Mutations in a minibinder against Gordonia THEM4

The binder covered a surface of the Gordonia acyl-coenzyme A thioesterase THEM4 made of loops near the N-terminus, a short central stretch and the C-terminal helices. Basic side chains lay there among aromatic and aliphatic ones.

Target sequence: MVPDELDVLERHPKTSEPGELMRPHNMTCFGCGPESPHGLHLEMYAGEGFSVDAKMPVQQWMEGGPGVIHGGILSSAFDDVMGMTPRLIGPAAVTAHLQVDFLQPIPVGKTLHLHAEILGKQRRKIYVEGVAHLGDPERPVARANGLFVQIDVRAHFADHVENSAKAAEYLGGKPQL

Starting binder, 64 residues: MFNFTEEEAKKIFRKAYDEYLDYLGISEEDAEEILKEYTAQRLMLFVMQVAGVSEEEMEEAANQ

Folding the sequences together gives this model.
């Protein structure tokens, strides 16, 4: 639930301009990592204001019930697109809560259009909305609400890079620090 | 395996810091400790996996 009093939002001067392809969360992120071996490979574009857009063709391997997308795959796509919106304002944030409403079945072979937008921020808490449709934004097939929390990047991720999917390739066995 | 010298790795990290890591929330103090403590390979893994910088971009940064 979005709080009654919210901080003033400003785009960070170094963030992507509207229309630009945004950098992935990391190179092997399940959602947007271009080198993820089994990921969604989302390409996410900064929108106007505090929004991010992506398109995801629904492939056969993504099915849950026969011929329709798995709800968990859709949830992962929402998590990643919505989780990119904090990059528009500054410090990295992580998912604390994600709620998805599944409104219509989404057939394999269709393309999901995902749109996420920051609803507001209070201190480190960033509230984000997501909407998915199949080409007509007035006819959503799913909606999401999320809470993302800005974190200390070093404490949260940096000391764990040796656990990354790339670590064995680049560090060669046990950590040497 | 990254094919960068220690000097090249630090150059790449400093460029990534100025462009991405600072605004992602890495402090100058943390950046200096990382530069001091990490091997070249770990610096490059950090840049790739925290800032989303490709190997191609790393090579471009090293040649500047």
């Amino acid at each position: 639930m979005v709080p009654d009093e919210l901080d003033v939002l400003e785009r960070h001067p170094k963030t992507s301009e509207p229309g630009e392809l945004m950098r992935p969360h990391n190179m092997t992120c399940f959602g947007c990592g271009p080198e993820s071996p089994h990921g969604l490979h989302l390409e996410m574009y900064a929108g106007e204001g505090f929004s991010v857009d992506a398109k995801m063709p629904v492939q056969q391997w993504m099915e849950g019930g026969p011929g329709v997308i798995h709800g968990g795959i859709l949830s992962s796509a929402f998590d990643d697109v919505m989780g990119m919106t904090p990059r528009l304002i500054g410090p990295a944030a992580v998912t604390a809560h994600l709620q998805v409403d599944f409104l219509q079945p989404i057939p394999v072979g269709k393309t999901l259009h995902l749109h996420a937008e920051i609803l507001g921020k209070q201190r480190r808490k960033i509230y984000v909305e997501g909407v998915a449709h199949l080409g007509d934004p007035e006819r959503p097939v799913a909606r999401a609400n999320g809470l993302f929390v800005q974190i200390d990047v070093r404490a949260h991720f940096a000391d764990h890079v040796e656990n990354s999917a790339k670590a064995a390739e680049y560090l060669g066995g046990k950590p040497q620090l | 395996m990254f094919n960068f010298t220690e000097e090249e790795a630090k150059k790449i990290f400093r460029k990534a810091y100025d462009e991405y890591l600072d605004y992602l929330g890495i402090s100058e103090e943390d950046a200096e400790e990382i530069l001091k403590e990490y091997t070249a390979q770990r610096l490059m893994l950090f840049v790739m996996q925290v800032a989303g910088v490709s190997e191609e971009e790393m090579e471009e940064a090293a040649n500047q």

In the starting model, binder helix 2 faced the target's R154 with acidic side chains, while helix 3 lay against target M27, V161, K166 and Y170. All structures and binding effects here were computed, and would need confirming by experiment. Each mutant was made from the running best and compared with it. Mutated residues always belong to the binder, and the residues they touch to the target.

The first mutant, L21→I, changed a loop leucine with no stable target contact. Predicted affinity was much higher, and this became the running best. I21 had no stable contact either, but binder D22 gained a salt bridge to target K14, and binder Y38 traded a backbone hydrogen bond for packing against target F157. The β-branched side chain may have acted indirectly, by reshaping the loop.

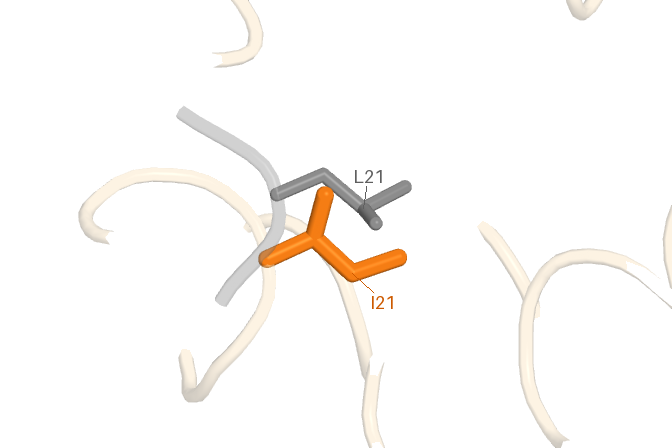
L21→I with no target residue near enough to draw; close-ups show old side chains in gray, new ones in orange and target residues in blue. In every panel, a dashed line is a polar contact in that particular model; the description keeps to bonds found in a majority of the models.

K10→R, Y38→F, Q41→E and R42→Q came together. K10 had no lasting contact, Y38 lay against F157, Q41 against Y170, and R42 grazed F157, A158, V161 and L171. Computed binding went down. F38 and E41 kept the same partners, Q42 touched the target only lightly, and binder D30 stopped packing against target R154. These small shifts did not single out a cause.

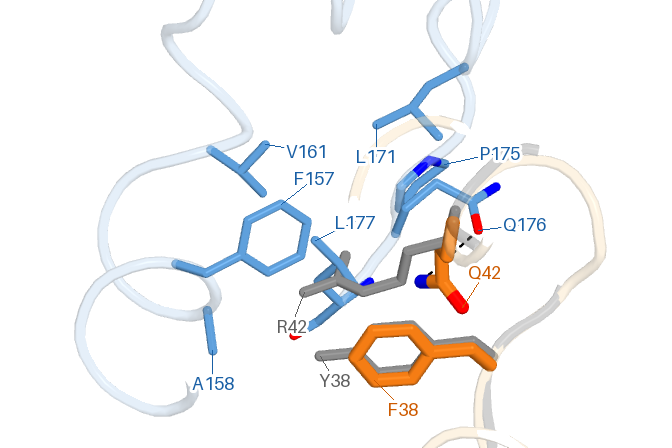
R42→Q and Y38→F with target F157, A158, V161 and L171.

Q49→Y and V50→H altered helix 3. Q49 had hydrogen-bonded to N26, T28, S164 and the M27 backbone, while V50 rested on V153 and F157. The pair had much lower predicted affinity. Y49 reached F157 and bonded to S164 and nearby backbone, H50 kept the valine's packing partners, and binder M48 lost its packing with target M27. Two rings may have crowded the site, with histidine too polar for its hydrophobic neighbors.

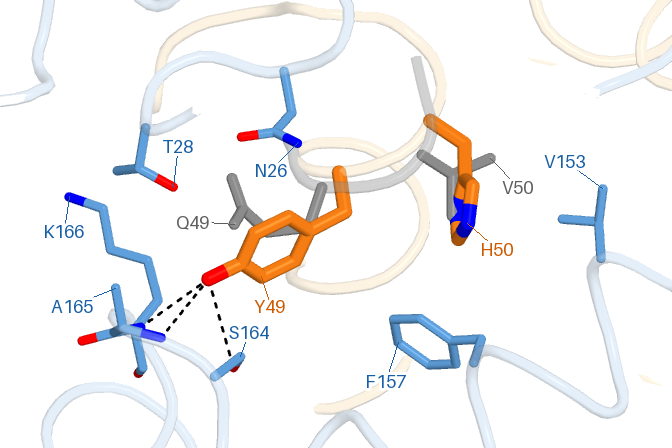
Q49→Y and V50→H with target N26, V153, F157, S164 and K166.

The next mutant combined L24→D, K36→E, Q49→M and A62→L. L24 had leaned on R87, Q49 held its hydrogen bonds and lay against N26 and K166, and the other two had no stable partners. Computed binding went up, and all four mutations were carried forward. D24 hydrogen-bonded to H12, and binder I21 settled against target H12, R87 and G90. M49 kept the glutamine's packing without its hydrogen bonds, which suggested that those bonds were dispensable. E36 and L62 made no lasting contact. No mutation could be credited alone.

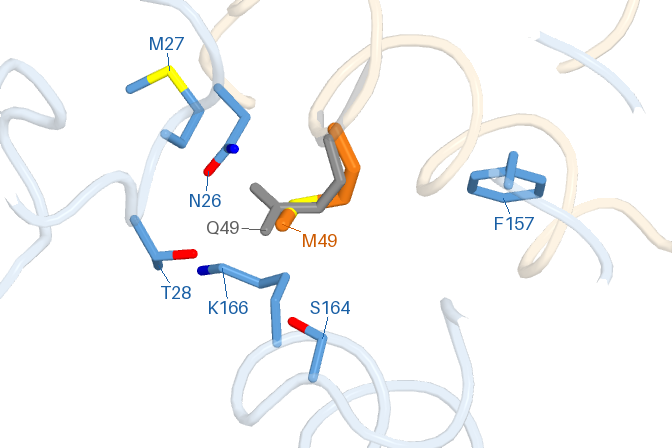
Q49→M with target N26, M27, T28, S164 and K166.

E6→D in helix 1 and E59→L in helix 4 replaced glutamates with no persistent target contact. Predicted affinity was higher, so both joined the running best. Neither new residue engaged the target, leaving the gain unexplained by contacts.

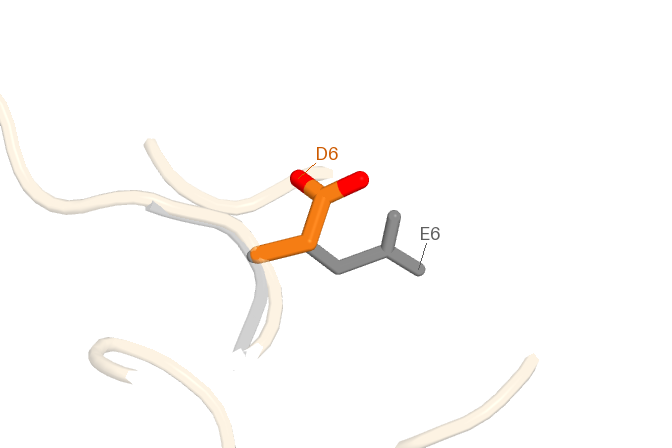
E6→D, with no target residue near enough to draw.

D22→E, G25→L, I26→R and E37→K were tried as a set. D22 had formed salt bridges with R23 and R87, and E37 with R154, while G25 brushed P91 and I26 brushed R154. Computed binding went down sharply. E22 switched to K14, R26 paired with D152 but sat near the like-charged R154, K37 had no partner, and binder I21 lost its packing. Bringing positive charge toward R154 and disturbing the loop were both plausible costs.

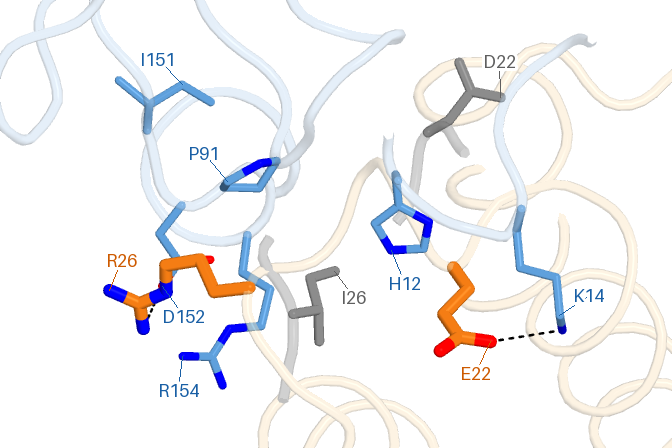
D22→E and I26→R with target K14, D152 and R154, the old binder laid onto the new pose.

Y20→E and A51→D introduced acids where Y20 had rested on R23 and the A51 backbone had hydrogen-bonded to R23 and R87. Here predicted affinity was far lower. E20 formed a salt bridge with R23, but D51 kept only the R87 bond, and binder M48 lost its backbone bond to target M27. The new charge pair may have been a poor exchange for aromatic packing and a close backbone fit.

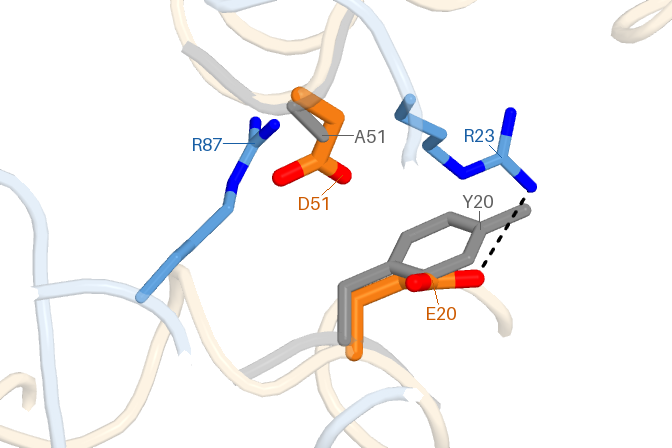
A51→D and Y20→E with target R23 and R87.

Another mutant carried Y17→L, D22→N, L45→H and V50→Q. Y17 had grazed K14, D22 paired with R23 and R87, and V50 sat on V153 and F157. L45 was nestled among F157, V161, K166, A167, Y170 and L171. Computed binding went far down. No reliable pose emerged, so new contacts could not be read. Polar groups at the hydrophobic positions 45 and 50 were likely culprits, as was the lost charge at 22.

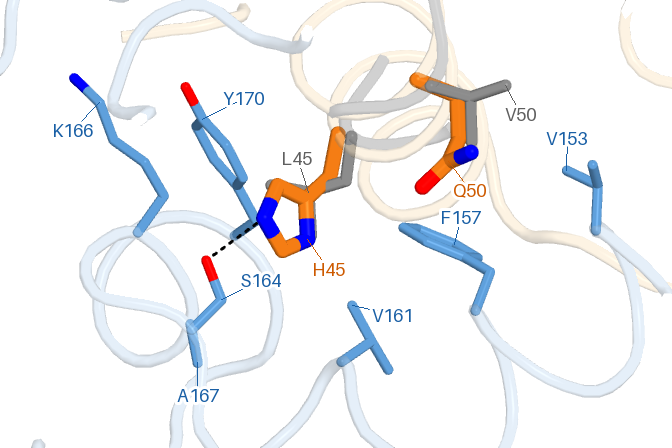
L45→H and V50→Q with target V153, F157, V161, A167 and Y170.

Y20→R, I21→G, R42→Q and M49→S followed. Y20 had lain against R23, I21 against H12, R87 and G90, and M49 against N26 and K166, while R42 touched F157 and paired with E162. The result was much lower predicted affinity. R20 put positive charge beside R23 and R87, G21 had no stable contact, and Q42 and S49 only skimmed the surface. Repulsion and lost packing probably added together.

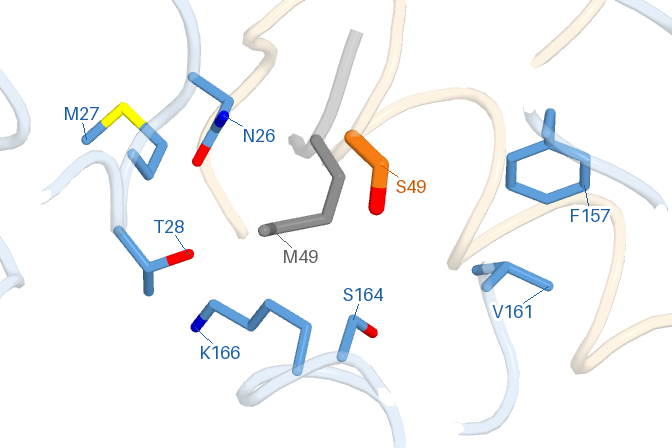
M49→S with target N26, F157, V161 and K166.

D30→S and E55→A removed two binder acids, the first salt-bridged to R154 and the second hydrogen-bonded to Y170 and lying against it. Computed binding went down by a wide margin. S30 reached R154 through a backbone bond, A55 had no partner, and binder Y38, R42 and L45 all lost their packing with target F157. The acids may have held the helices in register over that ring.

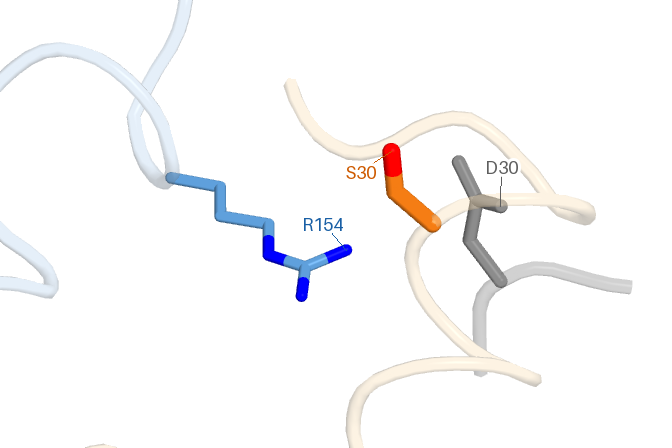
D30→S with target R154.

Y17→H, Y38→L, L45→Y and V53→I were combined. Y17 had lightly touched K14, and V53 both R23 and M27, while Y38 lay on F157 and L45 filled the hollow between F157 and Y170. Predicted affinity came out far lower. The model gave no dependable pose. Tyrosine, like histidine earlier, may have fitted poorly in the leucine's hollow, though neither was tried alone.

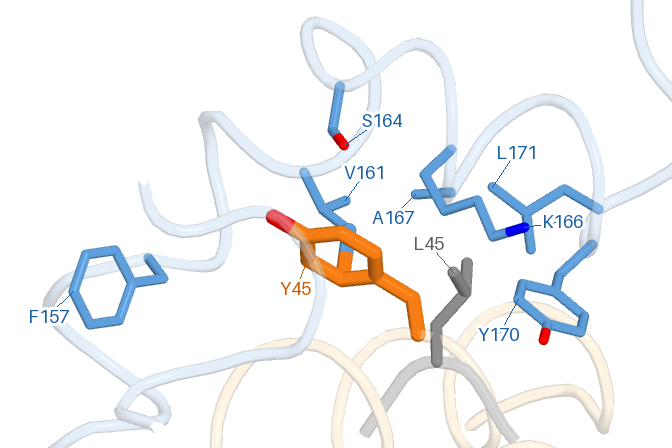
L45→Y with target F157, V161, A167, Y170 and L171.

V53→W enlarged a loop residue that had only grazed R23 and M27. Computed binding went down steeply. The tryptophan touched them no more firmly, while binder D22 lost its salt bridge to target R23 and binder F46 its packing with target V153. The added bulk seemed to shift the binder without finding a pocket.

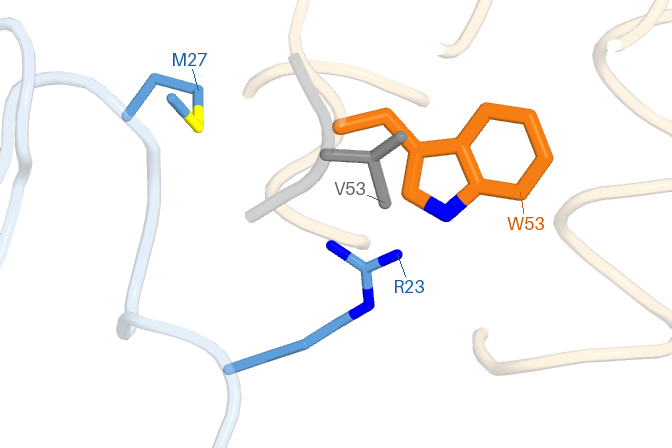
V53→W with target R23 and M27.

G25→N added a side chain to a loop glycine in faint contact with P91. This gave a much lower predicted affinity. N25 hydrogen-bonded to the G90 backbone and lay against P91 and A92, but binder F46 came away from target V153. The loop may have needed glycine's conformational freedom, which would also fit the earlier mutant containing L25.

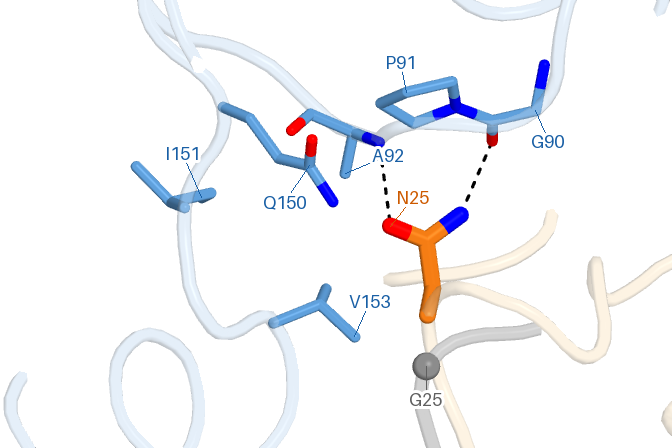
G25→N with target G90, P91, A92 and V153.

S54→L changed the small residue just before helix 4, which had rested on M27. With it, computed binding went a long way down. L54 reached P24 as well as M27, but binder M44 lost its packing with target Y170, and binder E55 its hydrogen bond to that ring. Serine often caps the start of a helix, so its loss may have unsettled helix 4.

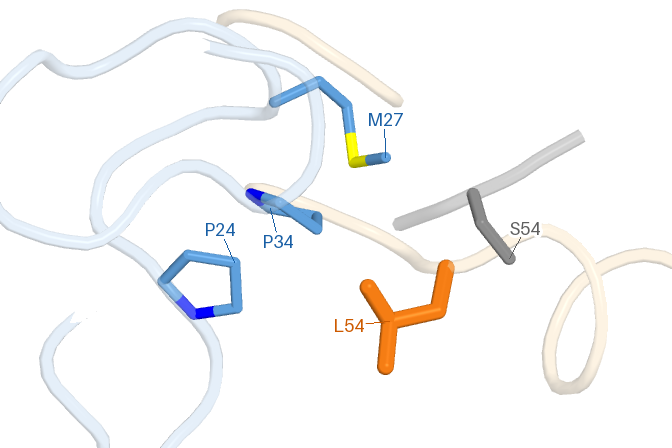
S54→L with target P24, M27 and P34.

E37→D shortened a helix 2 acid that had formed a salt bridge with R154. Predicted affinity was about the same. D37 only brushed the arginine, so this bridge appeared expendable, perhaps because the negative charge remained and binder D30 and E33 also faced R154.

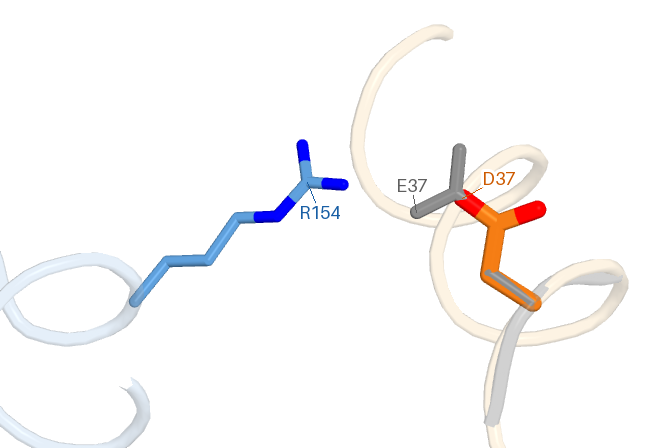
E37→D with target R154.

F46→W replaced a helix 3 ring seated against V153, R154 and F157. Computed binding went down greatly. No pose could be assigned with confidence, and the larger indole was probably too bulky for the space.

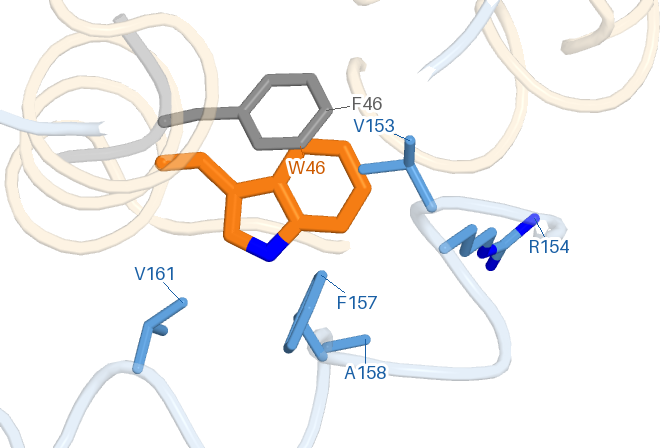
F46→W with target V153, R154, F157, A158 and V161.

The overall best design carried E6→D, L21→I, L24→D, K36→E, Q49→M, E59→L and A62→L. Its predicted affinity was much higher than that of the start, and its interface was modelled with confidence.

Final binder: MFNFTDEEAKKIFRKAYDEYIDYDGISEEDAEEILEEYTAQRLMLFVMMVAGVSEEEMLEALNQ

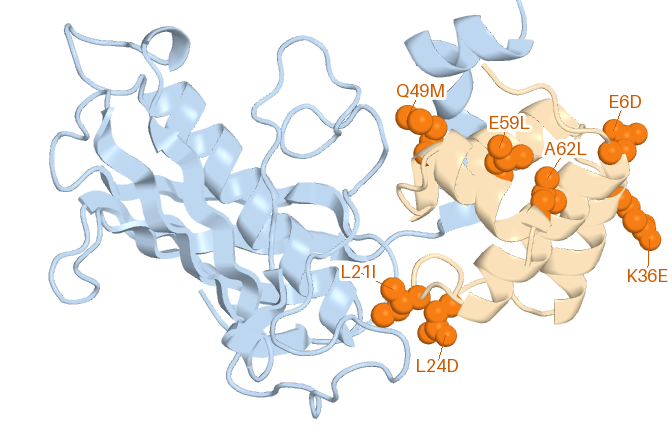
The final complex, with the target pale blue, the binder pale orange and side chains that differ from the start as orange spheres.

The predictions favored a closely fitted hydrophobic center on binder helix 3: leucine at 45 between target F157 and Y170, phenylalanine at 46 and valine at 50 against V153 and F157, and methionines at 48 and 49 toward M27, N26 and K166. Around it they favored binder acids, with D22 facing target R23 and R87, D24 facing H12, D30 and E33 facing R154, and E55 facing Y170. Either acid served at 37. Binder Y20 lay against target R23, isoleucine was preferred to leucine at 21, and R42 paired with target E162. Many of these preferences came from combined mutations or from modelled contacts alone.

The clearest things to avoid, each tested singly, were larger side chains at binder G25, F46, V53 and S54. Combined mutants also argued against polar replacements at 45 and 50, an acid at 51, and positive charge beside the target's arginines. In these models, an added contact was seldom worth disturbing the existing fit.